# Heavy-Chain and Light-Chain Swaps Against a Mobilization Protein

The target is a mobilization protein from Pseudomonadota, possibly one domain of it.

Target sequence: MATLEQQLAELEQKTARLKDKIKKQDTAEKVVIGGMMLAYARKNPNNAKRLLELMQTELREQDLKRVQRAVSELNLVVGNAELASIGNHQGGNYANT

Starting antibody Fv, each chain numbered sequentially from its first residue: VH: EVKLLESGPGLVQPSQTLSLTCTVSGFSLTSYEVSWVRQPPGKGLEWIAAITGSGSTYYNSALKSRLSINRDTSKSQVFLKMNSLQTEDTAIYFCTRWSIRGQYQYWGPGTMVTVSS VL: DIQMTQSPPSLSASLGDKVTITCQASQDIYNNVAWYQQKPGKAPRQLIRYGRLLDLGTPSRFSGSGSGRDFSFSISNVASEDIASYYCLQNIYPSTFGAGTKLEIK

The predicted pose of the binder on its target:
């Protein structure tokens, strides 16, 4: 027969396993939502701009270091679209005058 | 309008502690990072310290043991302290604002610090 | 820490030339580089952010390119007002400048 101390150790081990499973599920959900948000931002410069503005006020500084590749990419999405709208299109507004 | 203005003692002696102030306007210190950059006469730019919107601090690795950056957000001021000054610390000291979209777009005019006996 | 190796340390150009300055990072910094112009007695002016995006008011004769570790900055049609020192900066903590390039005319 297992001692009361052995039974307690087994319950503590089972509890730790369940806590780890819950943590892994939480992490997986964050990855899916984060991936969705980045894809949404990449497709539309306005969404990229809004995400960057949110990062400016809400992103913790140590997390900024971790996401430098994404920040760089999103800035290029916004900046390229701004250059295209200024430099490349002399379109309908000028034609109507 | 975003503005930054440095102030400091001008002349200090070796071994003393340098105290510099960057006074900002047009933005909140809780939303934007402020950094210090120095330039010895005739030499290049050297990034030395930053304080983020959340109050975290970063330092140039070679100078870290002598540096402290702090702020008073209610007064819109950032403070830089440098201990154990040497003549090689003679430089113009600039403060500048960093942002995710703009990087270092805004600079103060700089303040000259001379370390001499 | 990330080192930025900037070259050349100085350039001599004629008016109307195209000049190119390079910076190499010691590790991948994606596009986290900016380029600065500094005239004597003045604060640096950011010309380019994120490797190639011109800041507002930067003349179109300035350009930047590259990604990863290797970056270039060019001035087309060099003018007398371009006499200055130029610096690259990487923006991953702790930030570091290149050593600078002094541009002279003639």
């Amino acid at each position: 027969m297992a001692t009361l101390e052995q039974q307690l150790a087994e319950l503590e081990q089972k509890t730790a396993r369940l806590k780890d499973k819950i943590k892994k599920q939480d992490t997986a959900e964050k990855v899916v939502i984060g991936g969705m948000m980045l894809a949404y931002a990449r497709k539309n410069p306005n969404n990229a701009k809004r995400l960057l503005e949110l990062m400016q006020t809400e992103l913790r500084e140590q997390d900024l270091k971790r996401v430098q590749r994404a920040v760089s990419e999103l800035n290029l999405v916004v900046g390229n679209a701004e250059l295209a709208s200024i430099g490349n299109h002399q379109g309908g507004n000028y034609a109507n005058t | 309008e975003v503005k930054l203005l440095e102030s400091g003692p001008g002349l200090v002696q070796p071994s003393q502690t340098l105290s510099l102030t960057c006074t900002v306007s047009g933005f909140s210190l809780t939303s934007y990072e402020v950094s210090w950059v120095r330039q010895p006469p005739g030499k290049g730019l050297e990034w030395i310290a930053a304080i983020t919107g959340s109050g975290s601090t970063y330092y140039n690795s070679a100078l870290k043991s002598r540096l402290s950056i702090n702020r008073d957000t209610s007064k819109s001021q950032v403070f830089l302290k440098m201990n154990s000054l040497q003549t090689e610390d003679t430089a113009i000291y600039f403060c500048t604002r960093w942002s995710i979209r703009g990087q270092y777009q805004y600079w103060g005019p700089g303040t000259m610090v001379t370390v001499s006996s | 820490d990330i080192q930025m190796t900037q070259s050349p340390p100085s350039l001599s150009a004629s008016l109307g030339d195209k000049v190119t300055i390079t910076c190499q990072a010691s590790q991948d910094i994606y596009n986290n580089v900016a380029w600065y112009q500094q005239k004597p007695g003045k604060a640096p002016r950011q010309l380019i952010r994120y490797g190639r995006l011109l800041d507002l008011g930067t003349p179109s004769r300035f350009s930047g390119s590259g990604s990863g570790r290797d970056f270039s900055f060019s001035i087309s049609n060099v003018a007398s007002e371009d006499i200055a020192s130029y610096y690259c900066l990487q923006n991953i903590y702790p930030s570091t400048f290149g050593a600078g390039t002094k541009l002279e005319i003639k």

Every structure and every binding effect described here comes from computation; none has been measured.

## 1. Heavy-chain T52S/Y58E

Two neighbors in CDR-H2 change together: T52 loses a methyl group, and the aromatic Y58 becomes an acid. Does the pair help the parent sequence?

It is predicted to be helpful, and the mutant becomes the new parent sequence. Before the swap, heavy-chain T52 rests against target E61, and Y58 only grazes that same residue. Afterwards S52 keeps the contact and adds a hydrogen bond to E61, while E58 forms a salt bridge with target K65. A likely reason is charge: an acid suits a nearby lysine better than a neutral tyrosine does. The swaps arrive together, so neither can claim the gain alone.

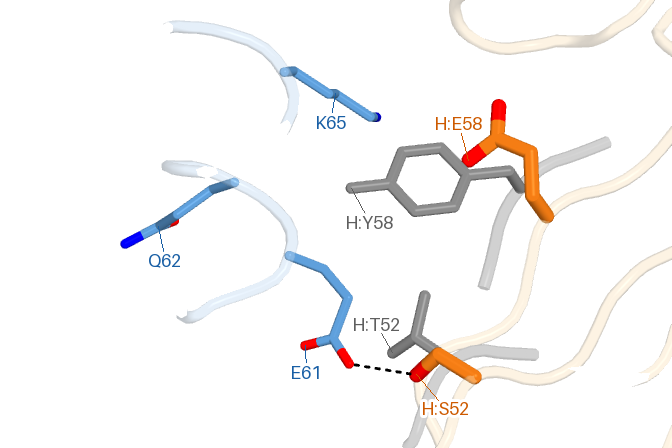
Close-up of heavy-chain Y58E and T52S, with the old side chains in gray, the new ones in orange and target residues E61, Q62 and K65 in blue. Dashes in these pictures mark polar contacts in a single prediction; the description keeps to bonds found in a majority of the models.

## 2. Heavy-chain S31G/Q103Y

S31 in CDR-H1 gives up its small polar side chain, and Q103 in CDR-H3 becomes an aromatic tyrosine. How does the mutant fare?

It ranks far lower, so the parent sequence stays. Heavy-chain S31 had a hydrogen bond from its backbone to target Q56, and G31 merely brushes that residue. Position 103 has no lasting contact with the target before or after. Elsewhere, heavy-chain Y32 leaves Q56, and I100 trades target M55 and L64 for V71. The lost contacts point in the right direction, but they don't clearly account for so large a drop, nor do they show which swap is to blame.

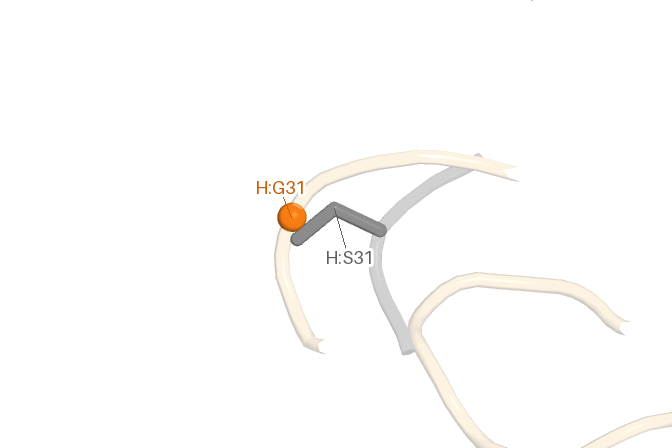
Close-up of heavy-chain S31G, with no target residue near enough to be drawn.

## 3. Light-chain N31H/L53F

In the light chain, N31 of CDR-L1 becomes histidine and L53 of CDR-L2 becomes phenylalanine. Are larger, ring-bearing side chains welcome here?

The mutant ranks higher and is carried forward as the parent sequence. Light-chain H31 keeps the old backbone hydrogen bond to target S72 and the packing on L76, and gains a second hydrogen bond to S72. L53 touched target L76 and G79; F53 reaches N80 and L83 as well. The wider apolar surface of phenylalanine probably suits this patch, though the two swaps are not separated. Heavy-chain I100 again trades M55 and L64 for V71, and Y32 again leaves Q56, just as in the S31G/Q103Y mutant, so those shifts alone need not be costly.

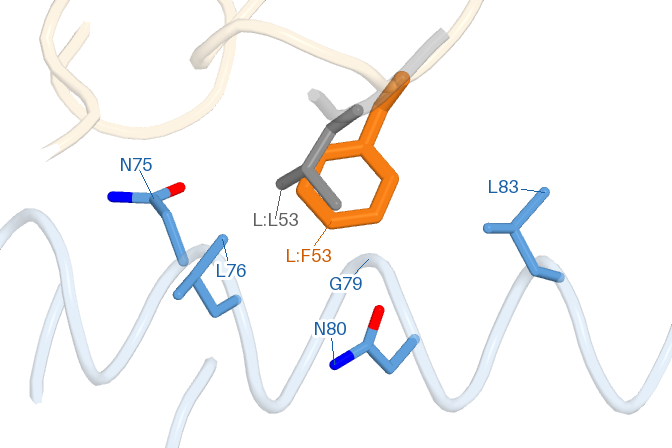
Close-up of light-chain L53F, with the old side chain in gray, the new one in orange and target residues N75, L76, G79, N80 and L83 in blue.

## 4. Heavy-chain S52T with light-chain Y93G

Heavy-chain S52 returns to threonine, while Y93 in CDR-L3 loses its whole side chain. What does the parent sequence lose?

Almost nothing: the mutant is predicted to be harmless, ranking about level, and the parent sequence stays. Light-chain Y93 had a hydrogen bond to target E61 and packed on E61 and K65, yet G93 keeps no lasting contact. Heavy-chain T52 now rests on E61, which S52 only grazed in this parent. Heavy-chain E58 also comes close to E61, a pairing of like charges. The level result suggests that Y93's contacts contribute little, unless T52 is making up for them.

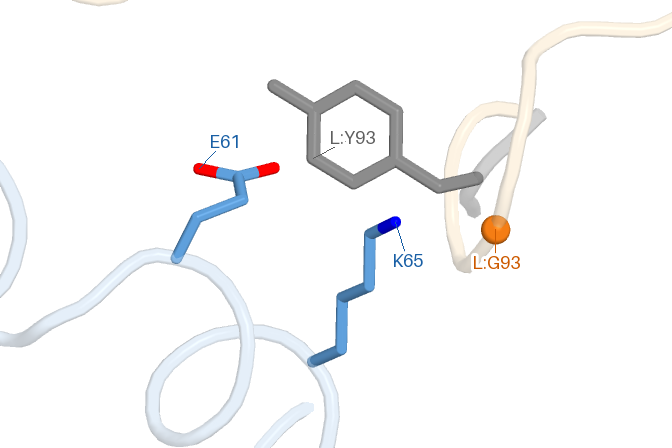
Close-up of light-chain Y93G, with the old side chain in gray, the new one in orange and target residues E61 and K65 in blue.

## 5. Heavy-chain I100S with light-chain Y30F

I100 in CDR-H3 becomes a small polar serine, and Y30 in CDR-L1 loses only its hydroxyl. Can polarity replace grease at position 100?

The mutant ranks lower, and the parent sequence is kept. Heavy-chain I100 packs on target L52, Q56 and V71, with backbone hydrogen bonds to Q56 and N75. S100 keeps those backbone bonds and adds side-chain hydrogen bonds to Q56 and to the backbone of L52, but the apolar packing is gone. Light-chain F30 stays on target Q68 and R69 and leaves S72. The likeliest cost is the lost hydrophobic contact at position 100, which the new hydrogen bonds don't appear to repay, though Y30F is not excluded here.

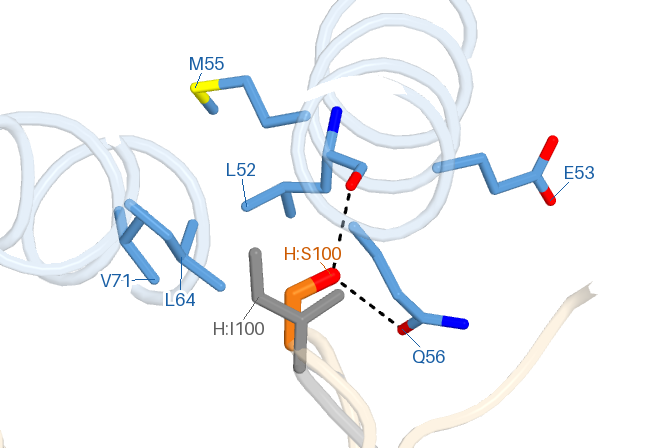
Close-up of heavy-chain I100S, with the old side chain in gray, the new one in orange and target residues L52, E53, M55, Q56, L64 and V71 in blue.

## 6. Heavy-chain I100F with light-chain F53I

Now I100 stays hydrophobic but grows into phenylalanine, while F53 in CDR-L2 shrinks to isoleucine. Is more grease at position 100 better?

The pair is predicted to be very harmful, so the parent sequence stands. Heavy-chain F100 actually touches more of the target, packing on M55, Q56, L59, L64 and V71 and keeping its backbone hydrogen bonds to Q56 and N75. Light-chain I53 holds on to L76 and G79 but loses N80 and L83. Farther off, the salt bridge between heavy-chain E58 and target K65 disappears. Perhaps the bulkier ring at position 100 fits only by disturbing its surroundings, but F53I may share the blame.

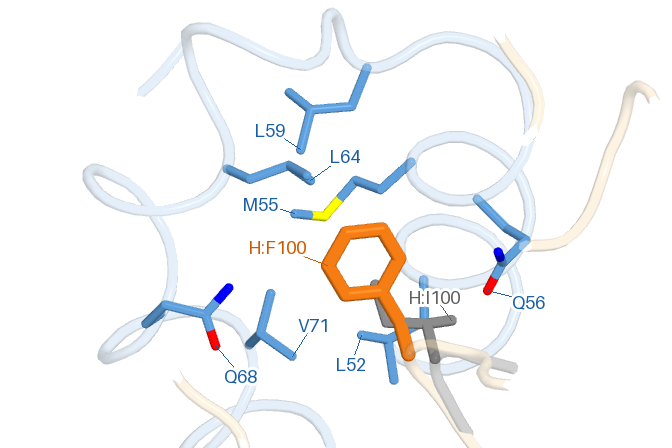
Close-up of heavy-chain I100F, with the old side chain in gray, the new one in orange and target residues L52, M55, Q56, L59, L64, Q68 and V71 in blue.

## 7. Heavy-chain S99D with light-chain Y93G

S99 in CDR-H3 gains a negative charge, and light-chain Y93 is again cut back to glycine. Does the new charge matter?

Not noticeably: the mutant ranks about level with the parent sequence, which remains in place. Heavy-chain residue 99 only brushes target Q56, as serine or as aspartate. Light-chain G93 again gives up the contacts with target E61 and K65. The backbone hydrogen bond from heavy-chain S31 to Q56 also vanishes, as does the packing of S56 on E61. A second harmless result with Y93G strengthens the inference that this tyrosine is dispensable.

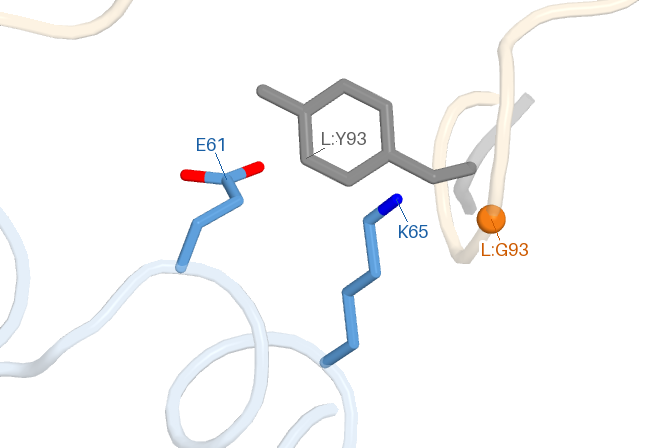
Close-up of light-chain Y93G, with the old side chain in gray, the new one in orange and target residues E61 and K65 in blue.

## 8. Heavy-chain S54R/S56D

Two CDR-H2 serines take on opposite charges, S54 as arginine and S56 as aspartate. Does the parent sequence profit?

Yes, this mutant ranks higher and becomes the new parent sequence. Heavy-chain S54 had no lasting partner on the target, whereas R54 lies against target R60. S56 already rested on E61; D56 stays there and adds a side-chain hydrogen bond to the backbone of E61. Heavy-chain E58 now packs on E61 too, despite their like charges. The longer reach of arginine and the new hydrogen bond are both plausible sources of the gain, and this mutant cannot rank one above the other.

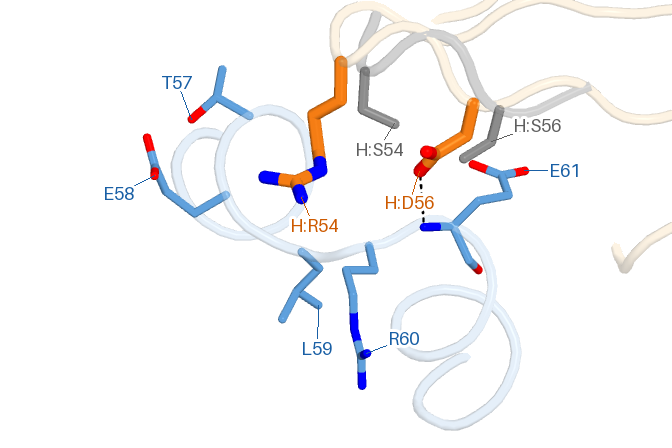
Close-up of heavy-chain S56D and S54R, with the old side chains in gray, the new ones in orange and target residues T57, E58, L59, R60 and E61 in blue.

## 9. Heavy-chain E58D with light-chain N91T

E58 keeps its charge but becomes shorter, and N91 in CDR-L3 becomes threonine. Is the length of the acid important?

The mutant is predicted to be harmless, and the parent sequence is retained. Heavy-chain D58 preserves everything E58 had: the salt bridge with target K65, the packing on E61 and the nearby like charge of E61. Light-chain residue 91 only skims target Q68 in either form. The hydrogen bond from light-chain N32 to Q68 drops out, without visible penalty. It seems to be the negative charge at position 58, more than its exact reach, that serves K65.

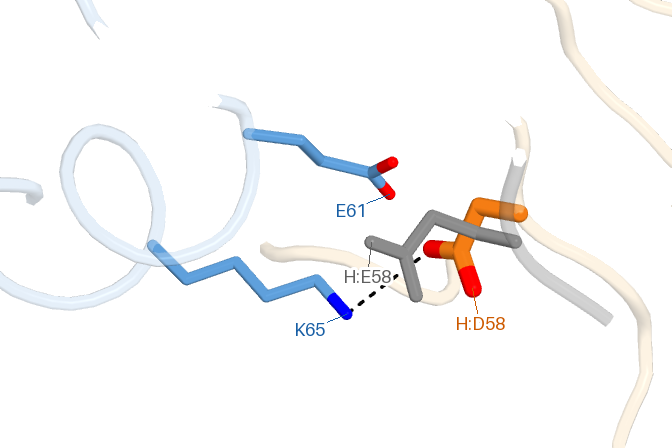
Close-up of heavy-chain E58D, with the old side chain in gray, the new one in orange and target residues E61 and K65 in blue.

## 10. Heavy-chain E58W with light-chain Y30Q

This time position 58 loses its charge to a large aromatic tryptophan, and light-chain Y30 becomes a polar glutamine. What follows?

A steep fall: the mutant ranks far lower, and the parent sequence stays. Heavy-chain W58 still packs on target E61, but its salt bridge with K65 is gone. Light-chain Y30 covered target Q68, R69 and S72, and Q30 keeps only R69. The hydrogen bond from light-chain N32 to Q68 is lost as well. Neutral tryptophan cannot pair with the lysine's charge, which probably hurts, but the loss of the aromatic ring at light-chain position 30 may hurt too.

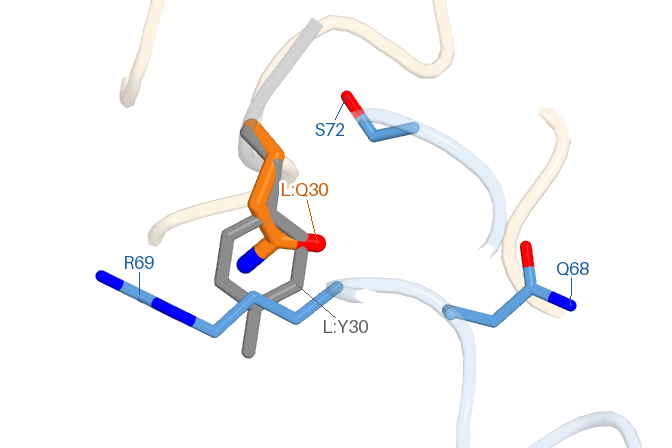
Close-up of light-chain Y30Q, with the old side chain in gray, the new one in orange and target residues Q68, R69 and S72 in blue.

## 11. Heavy-chain S31G with light-chain Y30F

Both swaps have appeared before, in different company: S31 loses its side chain, and Y30 loses its hydroxyl. How do they do together?

They are predicted to be harmless, and the parent sequence is unchanged. Heavy-chain G31 keeps the hydrogen bond to target Q56, which is possible because the backbone makes it. Light-chain F30 keeps all of Y30's packing on Q68, R69 and S72, so the aromatic ring appears to matter more than the hydroxyl. This also casts suspicion back on the earlier partners, Q103Y and I100S, though the parent sequence has changed since then.

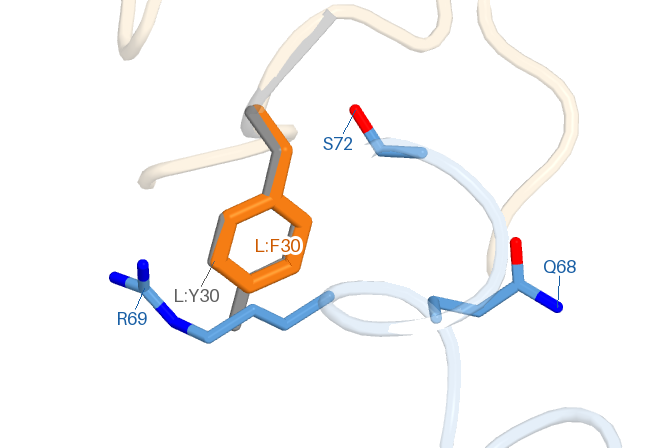
Close-up of light-chain Y30F, with the old side chain in gray, the new one in orange and target residues Q68, R69 and S72 in blue.

## 12. Light-chain Y50K/Y93W

Y50 in CDR-L2 becomes a positively charged lysine, and Y93 becomes the larger tryptophan. Can the light chain absorb both?

The mutant ranks far lower, and the parent sequence holds. Light-chain Y50 had packed on target V71 and N75 and hydrogen-bonded to N75, while Y93 rested on K65. For the mutant, the computed placement is too uncertain for its new contacts to be read. Replacing an aromatic ring with a charged chain beside V71 is a plausible cause, but the contacts cannot confirm it, and Y93W remains a possible culprit.

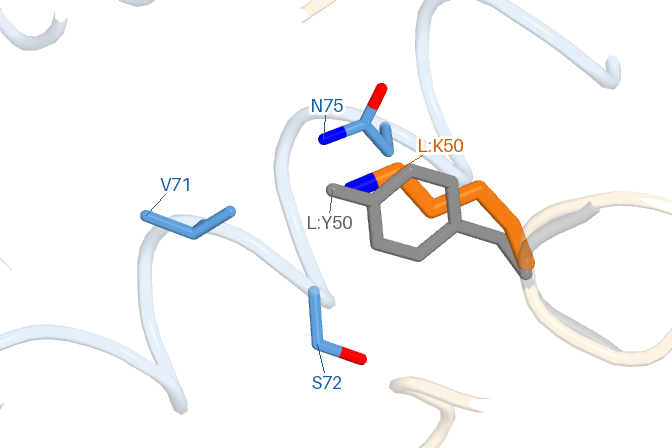
Close-up of light-chain Y50K, laid onto the earlier design's placement, with the old side chain in gray, the new one in orange and target residues V71, S72 and N75 in blue.

## 13. Heavy-chain Y32I/D56G

Y32 in CDR-H1 trades its ring for isoleucine, and D56 loses its side chain altogether. Does removing the acid undo anything?

The mutant ranks about level, so the parent sequence stays. Heavy-chain residue 32 only grazes target Q56 in both forms. D56 gives up its hydrogen bond to the backbone of E61, and G56 barely reaches that residue. Meanwhile heavy-chain S52 picks up packing and a hydrogen bond with E61, which may compensate. D56 therefore looks less essential than its contacts suggest.

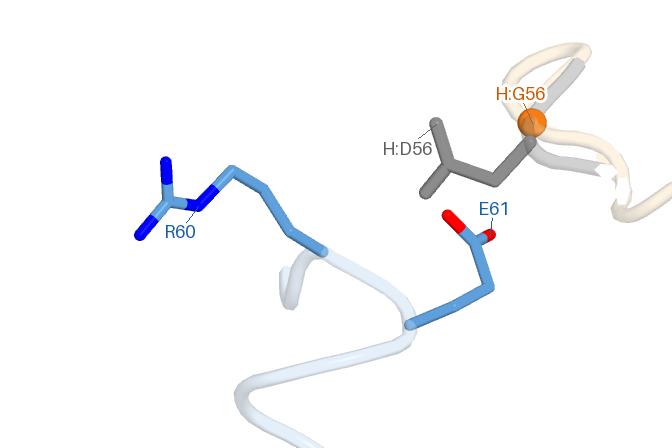
Close-up of heavy-chain D56G, with the old side chain in gray, the new one in orange and target residues R60 and E61 in blue.

## 14. Heavy-chain Y32F with light-chain Y50L

Heavy-chain Y32 loses its hydroxyl, and light-chain Y50 becomes leucine, hydrophobic but not aromatic. Is grease alone enough at position 50?

The swap is predicted to be harmful, and the parent sequence is kept. Light-chain L50 still packs on target N75 but loses V71 and the hydrogen bond to N75, because leucine has no polar group to offer. Light-chain R52 gains a hydrogen bond to target N80, evidently not enough to compensate. Heavy-chain residue 32 just touches Q56 before and after, and it also tolerated isoleucine, so Y50L is the likelier source of the loss.

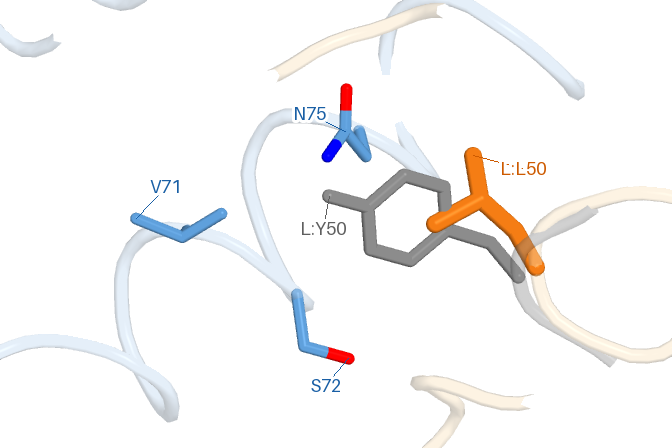
Close-up of light-chain Y50L, with the old side chain in gray, the new one in orange and target residues V71, S72 and N75 in blue.

## 15. Heavy-chain R101W with light-chain Y93Q

R101 in CDR-H3 exchanges its positive charge for a broad aromatic ring, and Y93 becomes glutamine. Is the charge needed?

The mutant ranks lower, leaving the parent sequence in place. Heavy-chain R101 forms a salt bridge with target E82 and packs on K49 and L52, even though K49 carries a like charge. W101 packs on V78 and E82 instead, and without a charge it cannot keep the salt bridge. Light-chain Q93 only grazes E61 and K65. Since Y93G was harmless twice, the loss probably lies mainly with R101W.

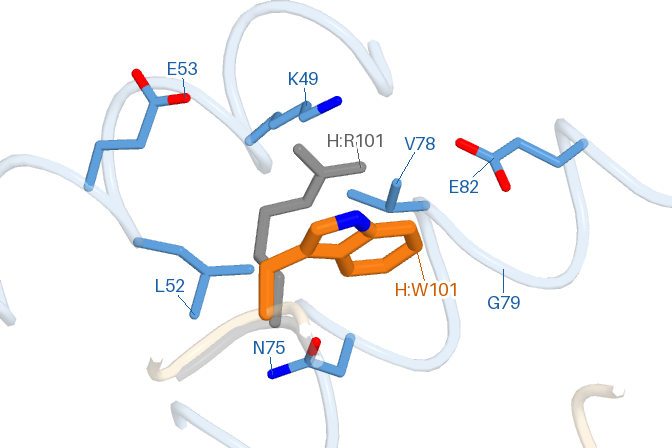
Close-up of heavy-chain R101W, with the old side chain in gray, the new one in orange and target residues K49, L52, E53, N75, V78, G79 and E82 in blue.

## 16. Heavy-chain R54G with light-chain H31W

R54 loses its long side chain, and light-chain H31 grows into tryptophan. Can either position be changed again?

Together they rank lower, and the parent sequence stays. Heavy-chain G54 has no lasting contact, so the packing on target R60 disappears. Light-chain W31 packs on target S72, E73 and L76, but both hydrogen bonds to S72 are gone. Light-chain Y30 and N32 also lose their contacts with Q68. Lost polar bonding at position 31 and lost reach at position 54 are both reasonable explanations, and nothing here separates them.

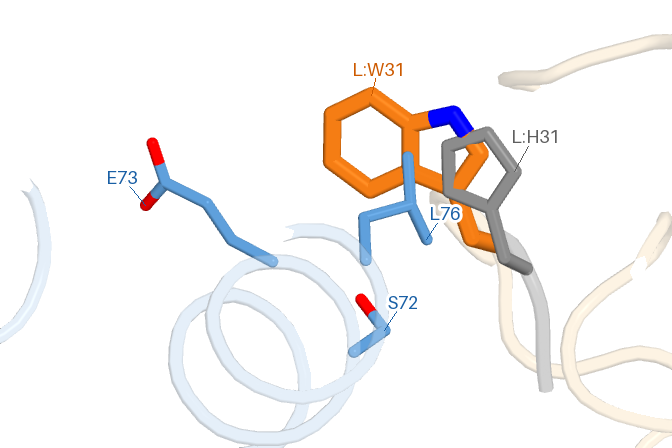
Close-up of light-chain H31W, with the old side chain in gray, the new one in orange and target residues S72, E73 and L76 in blue.

## What this target wants from a binder

The best design is the parent sequence left standing. It carries heavy-chain T52S, S54R, S56D and Y58E with light-chain N31H and L53F, and it ranks far higher than the starting antibody, although its modelled interface is only moderately certain.

Final antibody Fv, heavy-chain and light-chain: VH: EVKLLESGPGLVQPSQTLSLTCTVSGFSLTSYEVSWVRQPPGKGLEWIAAISGRGDTEYNSALKSRLSINRDTSKSQVFLKMNSLQTEDTAIYFCTRWSIRGQYQYWGPGTMVTVSS VL: DIQMTQSPPSLSASLGDKVTITCQASQDIYHNVAWYQQKPGKAPRQLIRYGRFLDLGTPSRFSGSGSGRDFSFSISNVASEDIASYYCLQNIYPSTFGAGTKLEIK

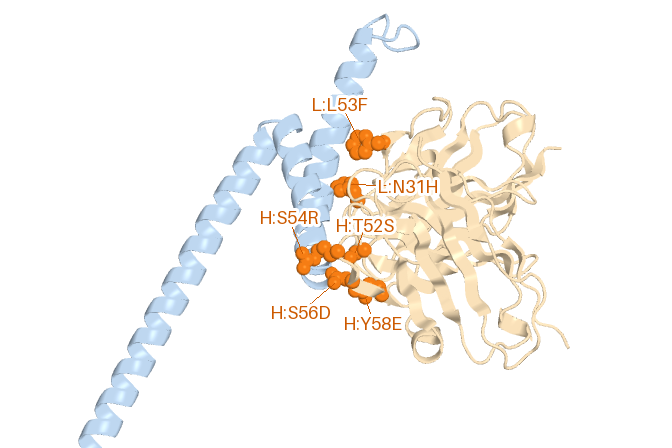
The whole final complex, with the target in pale blue, the binder in pale orange and the side chains that differ from the start as orange spheres.

The predictions favor a binder that matches charges at the edges and keeps a fitted hydrophobic contact between them. At heavy-chain position 58 they favor an acid facing target K65: glutamate and aspartate rank alike, while the mutant with tryptophan falls far behind. At heavy-chain position 101 they favor arginine, which pairs with E82.

Heavy-chain position 100 seems to want a mid-sized hydrophobic side chain against L52, Q56 and V71. Both the serine and the phenylalanine mutants rank lower, though each carried a second swap. Light-chain position 50 favors tyrosine, which combines a ring for V71 with a hydrogen bond to N75; leucine and lysine both appear in losing pairs. Light-chain position 30 seems to need an aromatic ring, with or without its hydroxyl.

Histidine at light-chain position 31, near S72 and L76, and phenylalanine at position 53, along L76 to L83, are favored as a pair. So are arginine at heavy-chain position 54 and aspartate at 56, but the aspartate looks replaceable. Heavy-chain position 32 and light-chain position 93 tolerate trimming, so they are poor places to look for large gains.

What to avoid, on these predictions, is removing the charges that face K65 and E82, changing the size or polarity of heavy-chain I100, and putting a charge in place of light-chain Y50. Heavy-chain Q103Y also deserves caution, for reasons the contacts do not reveal. More contacts do not guarantee a better rank: the phenylalanine at position 100 touches more of the target, yet its mutant ranks far lower.